Target, an anti-sigma factor from an Actinomycetes bacterium: MKTSTSASVDLALPLRKEYAQVLRLAVAGIASRLDFNWEQIEDIKLASEEAFLLVMQKKMDKNIHFNFLLRPDRIAVNVVNAHLGSFNMQSYEQKYSFFILTGLMDKVDVVPRNESYFDLKFVKKLY

Starting nanobody binder, numbered sequentially: QVQLVESGGGSVQAGGSLRLSCAASGSTSSISYMGWFRQAPGKEREGVAALITRSGRAYYANSVKGRFTVSLDNAKNTVYLQMNSLKPEDTALYYCAARTIYYDDGVYLGSSSYWGQGTQVTVSA

Predicted complex (target, then binder):
Amino acid sequence: MKTSTSASVDLALPLRKEYAQVLRLAVAGIASRLDFNWEQIEDIKLASEEAFLLVMQKKMDKNIHFNFLLRPDRIAVNVVNAHLGSFNMQSYEQKYSFFILTGLMDKVDVVPRNESYFDLKFVKKLY
Amino acid sequence: QVQLVESGGGSVQAGGSLRLSCAASGSTSSISYMGWFRQAPGKEREGVAALITRSGRAYYANSVKGRFTVSLDNAKNTVYLQMNSLKPEDTALYYCAARTIYYDDGVYLGSSSYWGQGTQVTVSA
């Protein structure tokens, strides 16, 4: 039985390392609503975890907010209003994480809200 | 806790090939990603290629797709970068990078990134 409409799931977690495991489990369950194969689900899980760790390393936010948008042909993951700091002046750790995100997902966008806060958006397509 | 040593850099004419190696030592069982970054003079360091160590699945920057191949020898904990059809624009200091992800009984304990000192690749016209 296919999902015939869009669905939206919001997940708010404490930005503590213990909750990265909770995120992985939630993403697996959410992404499994679509016909993603095992590698695609693993990609979505790893990308979501990379985003979690990237924001947690900034130590500015106490919580992280994920929004998952399910469409018939894709999942869109949005990390809402995350503190990423001065993006182009940071450690090679951030550069590594963003390179990995772009390898795991079909599209990655970093949308500024201000100098320090961003929406991080990434999409995995079925096809 | 992880040490990375690059080798295989050098000078080559455009159209030529080089093979870079990066040997990992120390706490290598926790390495989840290995790969290559490069930095040309006056430019920011950029990703070139990486792979997930458990599955061997590889990723490439668009500028090198079809020309470069990253591979892993698990027995030697060594990642390779085969660079073919080299262009002057590929001239850069190439860094090996590894990312560790630590778990204990399924509980996430942390992550770290490790970098080598770099190996120079120079491509003349």

All structures and binding outcomes here are computed rather than measured.

## Design 1

Suppose R54F is introduced into the binder's CDR2. What happens to binding?

Prediction: It probably weakens. R54 forms a salt bridge with target E42, and the variant cannot be placed reliably. A bulky aromatic ring may suit this acidic spot poorly.

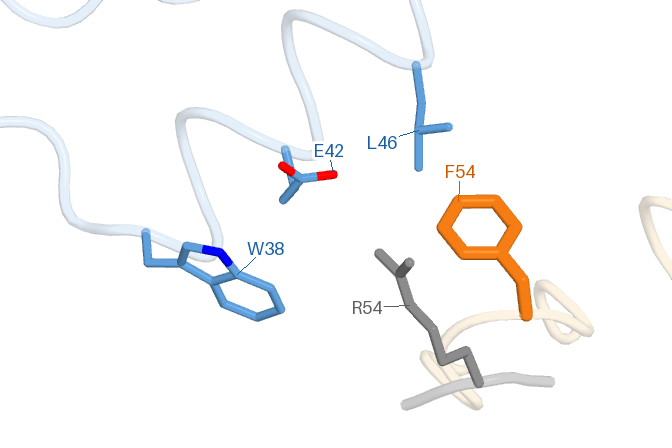
R54F near target W38, E42 and L46, with the old side chain gray, the new one orange and target residues blue. Each close-up shows one of several predicted models, with close polar atoms joined by dashes; the discussion ignores those that don't recur across predictions.

## Design 2

Imagine the running best with R57Y, Y59G, Y108L and L109H. How does its affinity compare?

Prediction: It is expected to be far lower. Originally, R57 pairs with target D43, Y59 lies against target G103 and L104, Y108 meets target K17, A20 and L53, and L109 grazes K17. No dependable pose emerges, and no single substitution can be blamed.

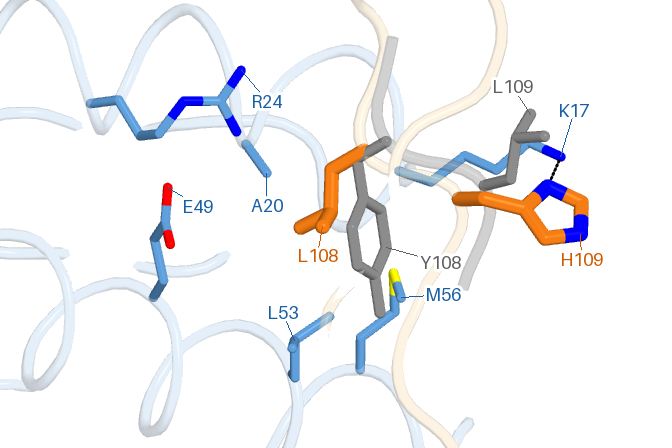
Y108L and L109H near target K17, A20, R24, E49, L53 and M56.

## Design 3

True or false: S32R, in CDR1, weakens binding.

Prediction: False, binding likely strengthens. Serine makes no lasting contact, whereas arginine reaches target E49, and that salt bridge plausibly explains the gain. This becomes the running best.

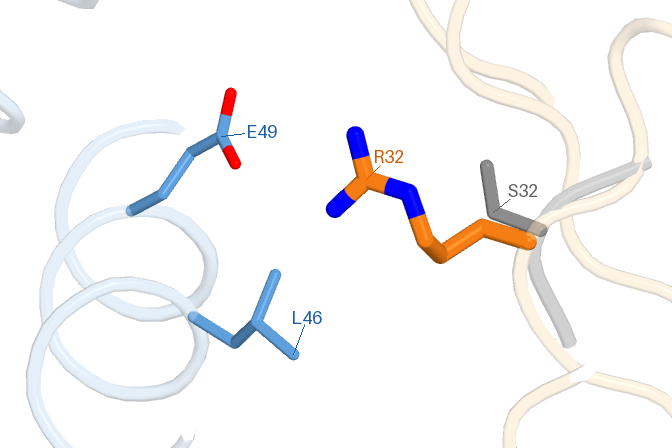
S32R near target L46 and E49.

## Design 4

Is the R57K variant expected to keep, gain or lose binding?

Prediction: It likely keeps it. Like arginine in the running best, lysine forms salt bridges with target E39 and D43 despite the nearby target K124, so either positive side chain seems to serve. R57 stays.

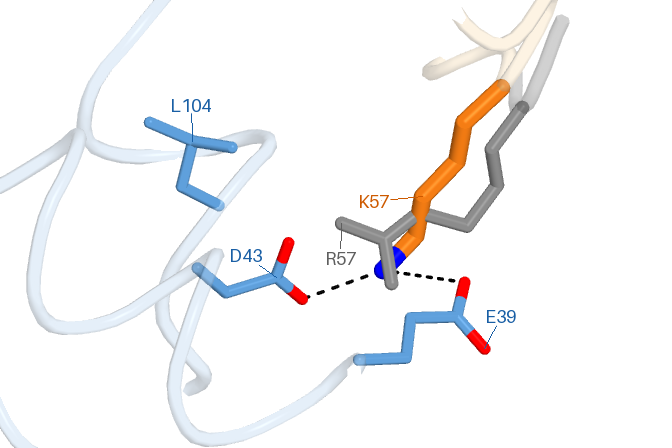
R57K near target E39, D43 and L104.

## Design 5

Is the CDR3 pair I101A and V107I worth pursuing?

Prediction: Not for binding, which is modelled as about unchanged. Position 101 has no stable target contact either way. Unlike valine, I107 rests against target E18, apparently to little effect. Neither is kept.

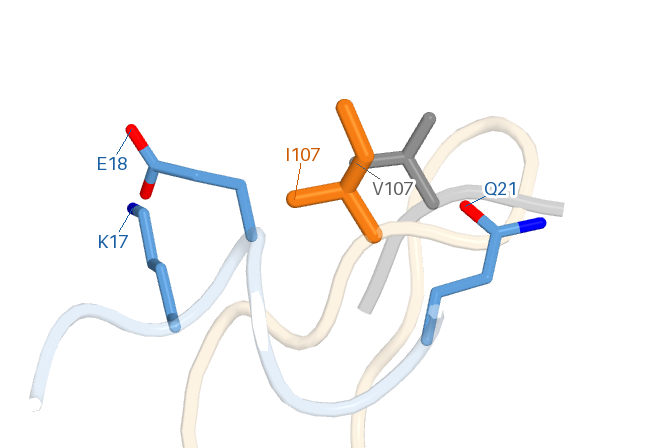
V107I near target K17, E18 and Q21.

## Design 6

Suppose V107G and G110E are introduced into CDR3. What happens to binding?

Prediction: It likely improves greatly. Neither original residue holds a contact. E110 now forms a salt bridge with target K17, G107 brushes target K17, E18 and Q21, and binder R99 gains hydrogen bonds to target E93 and S97. Charge pairing and a more flexible loop may both help. The new running best carries both substitutions.

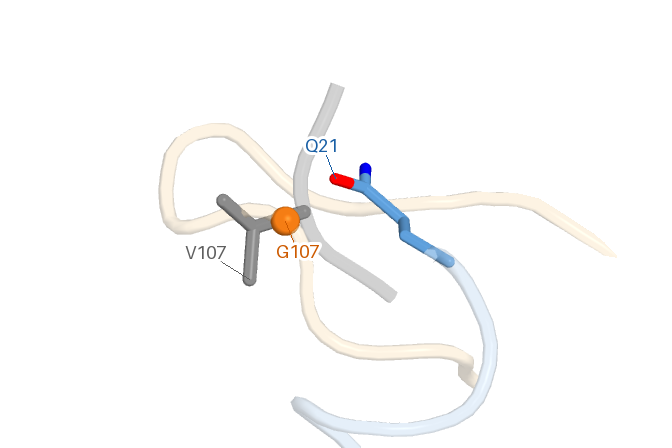
V107G near target Q21.

## Design 7

Imagine the running best with I52V, Y59R, Y103L and Y108R. How does its affinity compare?

Prediction: It is expected to be far lower. V52 keeps target L104 and adds L46, while R59 gives up target I100 but hydrogen-bonds to F99 and T102. Replacing Y103 loses target A20, R24 and a hydrogen bond to E49, leaving only Q21. R108 loses target E18 and stays beside the positive K17. These losses may outweigh the gains, though their shares are unknown.

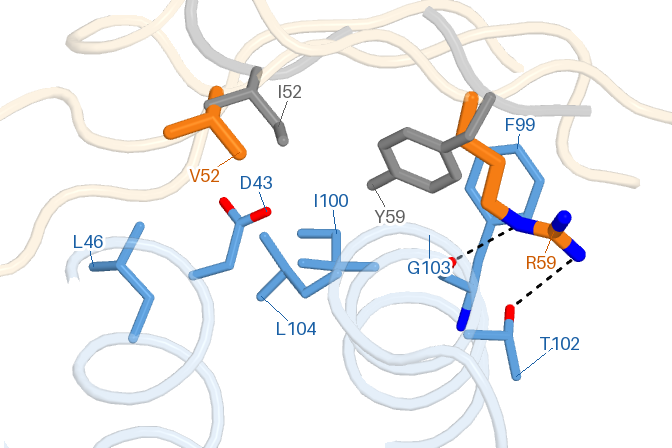
Y59R and I52V near target D43, L46, F99, I100, T102, G103 and L104.

## Design 8

True or false: S113V, in CDR3, weakens binding.

Prediction: True, it likely does. Valine touches target E93 and Y96 but cannot replace serine's hydrogen bond to E93. Binder Y33 and R99 also lose hydrogen bonds, suggesting that the hydroxyl supports a wider polar network.

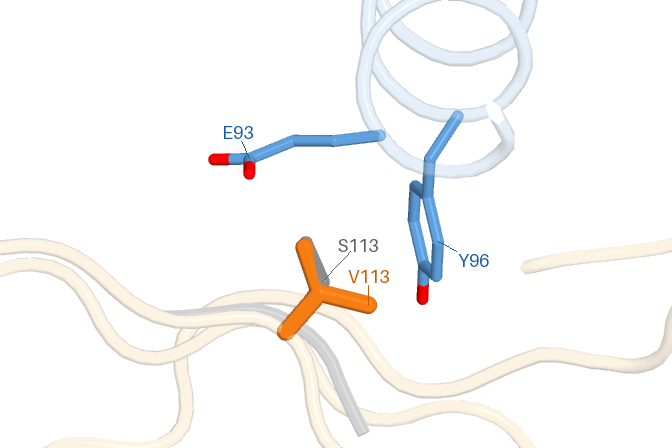
S113V near target E93 and Y96.

## Design 9

Is the R54S variant expected to keep, gain or lose binding?

Prediction: It likely keeps it. In the running best, R54 no longer holds its salt bridge, and serine finds no steady partner either, so little seems at stake. The running best stands.

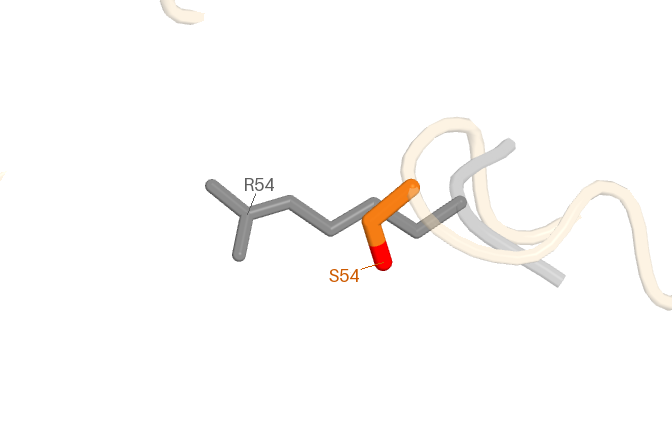
R54S, with no target residue close enough to draw.

## Design 10

Is R54S combined with I101G worth pursuing?

Prediction: No, it probably binds worse. Position 54 remains out of contact, glycine loses isoleucine's faint touch on target E50 and L53, and binder Y103 slips from target A20 and Q21. Since R54S alone is neutral, I101G is implicated, perhaps through loosening CDR3 in this setting.

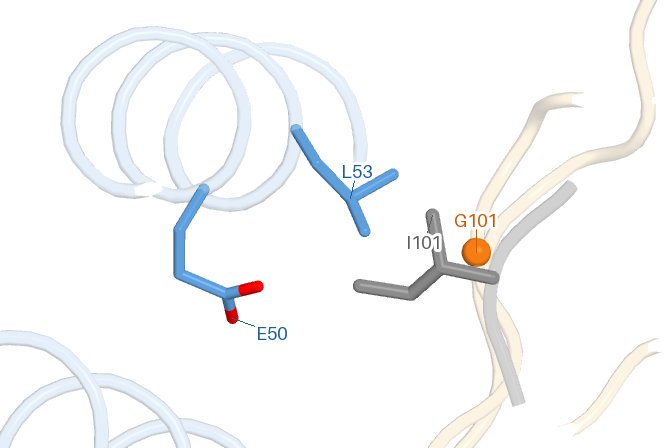
I101G near target E50 and L53.

## Design 11

Suppose R54S, S55T, I101G and D105S are introduced together. What happens to binding?

Prediction: It likely improves. S54 now hydrogen-bonds to target E42, and T55 nestles against target W38, E39 and E42, where serine only grazed E39. G101 and S105 make no lasting contact. Comparison with design 10 credits S55T, D105S or both, and a closer CDR2 fit is a plausible reason. All four enter the running best.

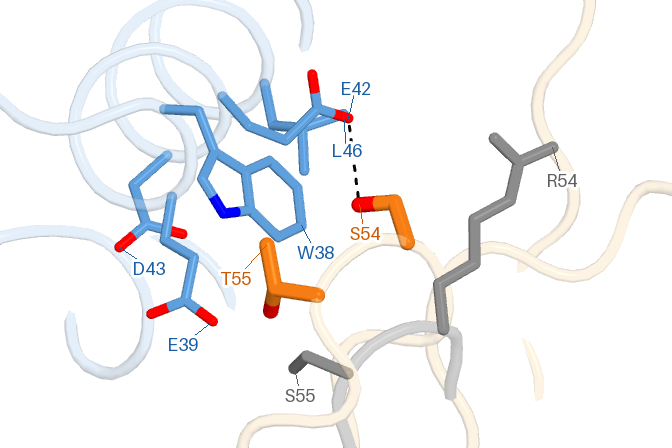
S55T and R54S near target W38, E39, E42, D43 and L46.

## Design 12

Imagine the running best altered only by Y33V, in CDR1. How does its affinity compare?

Prediction: It is expected to be far lower. Tyrosine spans target E50, I100 and L104. Valine retains I100 and the backbone hydrogen bond to target Y96, but seems too short to fill the space.

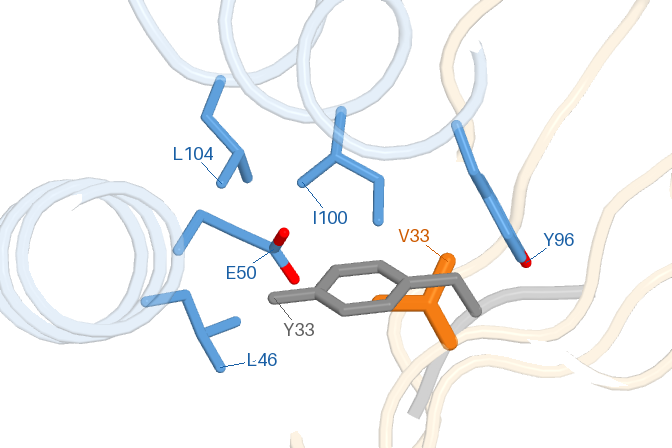
Y33V near target L46, E50, Y96, I100 and L104.

## Design 13

True or false: Y103R, in CDR3, weakens binding.

Prediction: True, and the modelled loss is large. Tyrosine fits against target A20, Q21, R24 and E49, hydrogen-bonding to E49 and the A20 backbone. Arginine holds none of these contacts, perhaps because it lacks the ring and is repelled by R24.

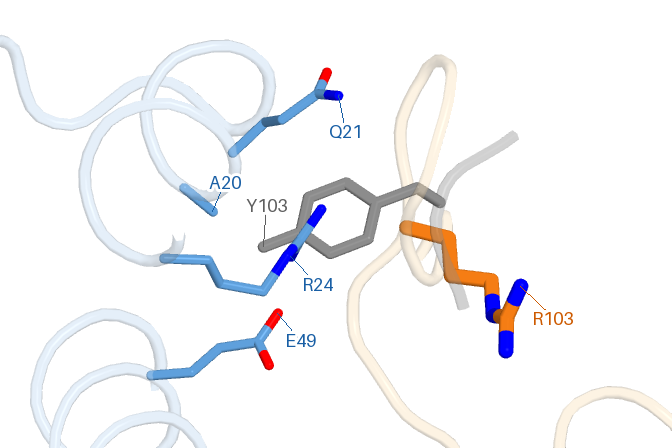
Y103R near target A20, Q21, R24 and E49.

## Design 14

Is a variant with R32A, R57N, Y59L and A98L expected to keep, gain or lose binding?

Prediction: It likely loses binding. Replacing the arginines removes salt bridges to target E49 and D43. L59 trades target F99 for I100, and L98 loses alanine's backbone hydrogen bond to target Y96. The missing charge pairs may matter, but their effect is not isolated.

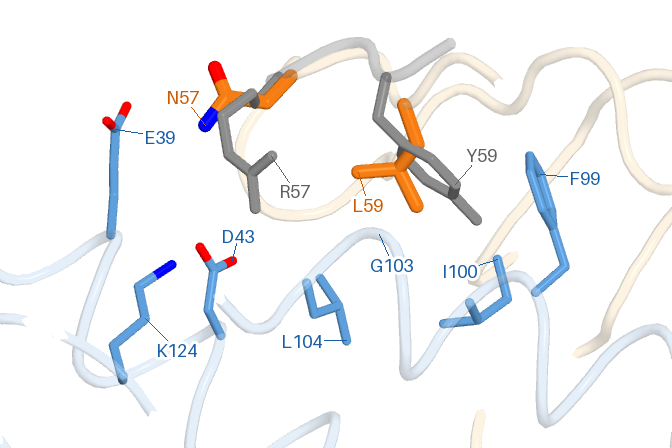
Y59L and R57N near target E39, D43, F99, I100, G103, L104 and K124.

## Design 15

Is the combination R57F, Y103N, G107P and S113G worth pursuing?

Prediction: No, it probably binds far worse. It removes side chains that bond to target D43, E49 and E93, and proline may stiffen CDR3 near target Q21. Without a trustworthy pose, the cause remains uncertain.

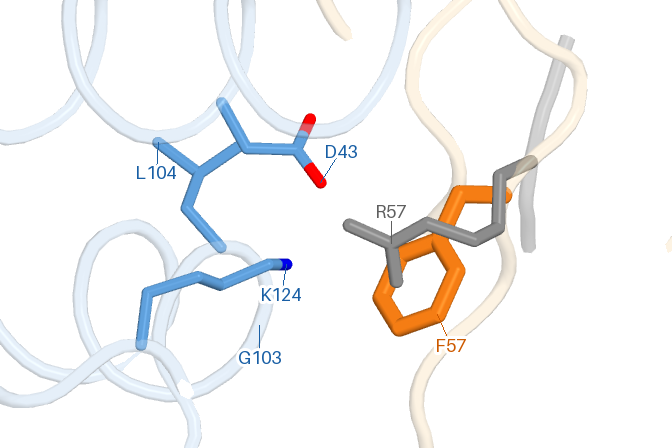
R57F near target D43, G103, L104 and K124.

## Design 16

Suppose R57M alone is introduced. What happens to binding?

Prediction: It probably weakens greatly. Arginine pairs with target D43 and hydrogen-bonds to the target G103 backbone. Methionine only rests against target E39, and the binder shifts position. Given lysine's earlier tolerance, positive charge appears to be what matters.

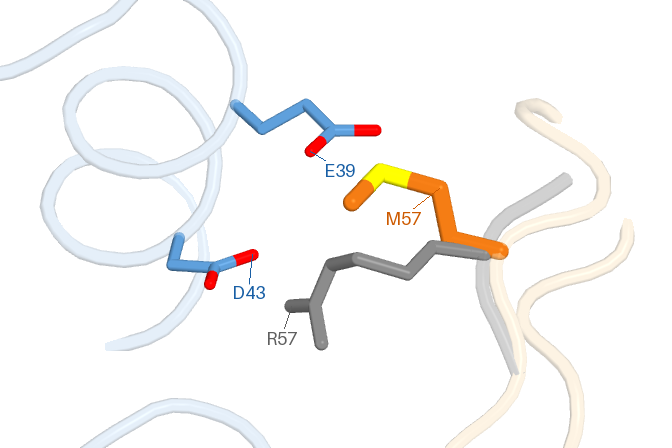
R57M near target E39 and D43, with the old binder laid onto the new pose.

## What the target wants

The overall best is design 11, predicted to bind far better than the start. It carries S32R, R54S, S55T, I101G, D105S, V107G and G110E.

Its sequence: QVQLVESGGGSVQAGGSLRLSCAASGSTSSIRYMGWFRQAPGKEREGVAALITSTGRAYYANSVKGRFTVSLDNAKNTVYLQMNSLKPEDTALYYCAARTGYYDSGGYLESSSYWGQGTQVTVSA

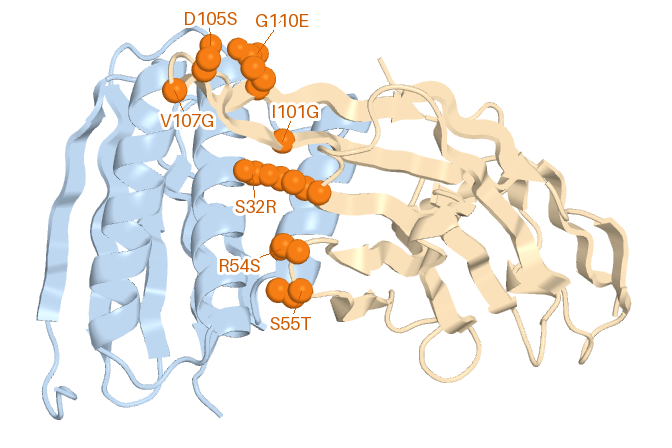
The final complex, with the target pale blue, the binder pale orange and side chains that differ from the start as orange spheres.

The predictions favor complementary charges on the target's helices: binder R32 facing target E49, and arginine or lysine at binder 57 facing target D43. They also favor binder tyrosines at 33, against target I100 and L104, and at 103, between target A20 and E49, along with a hydroxyl at binder 113 for target E93.

Binder E110 beside target K17, and the small polar S54 and T55 beside target E42, are favored only as parts of combinations. Binder F37, R45, R99 and W115 cover the target patch of Y92, Y96 and F99, although no design varies them.

The predictions disfavor phenylalanine at binder 54, an uncharged residue at 57, a small side chain at 33, arginine at 103 and valine at 113.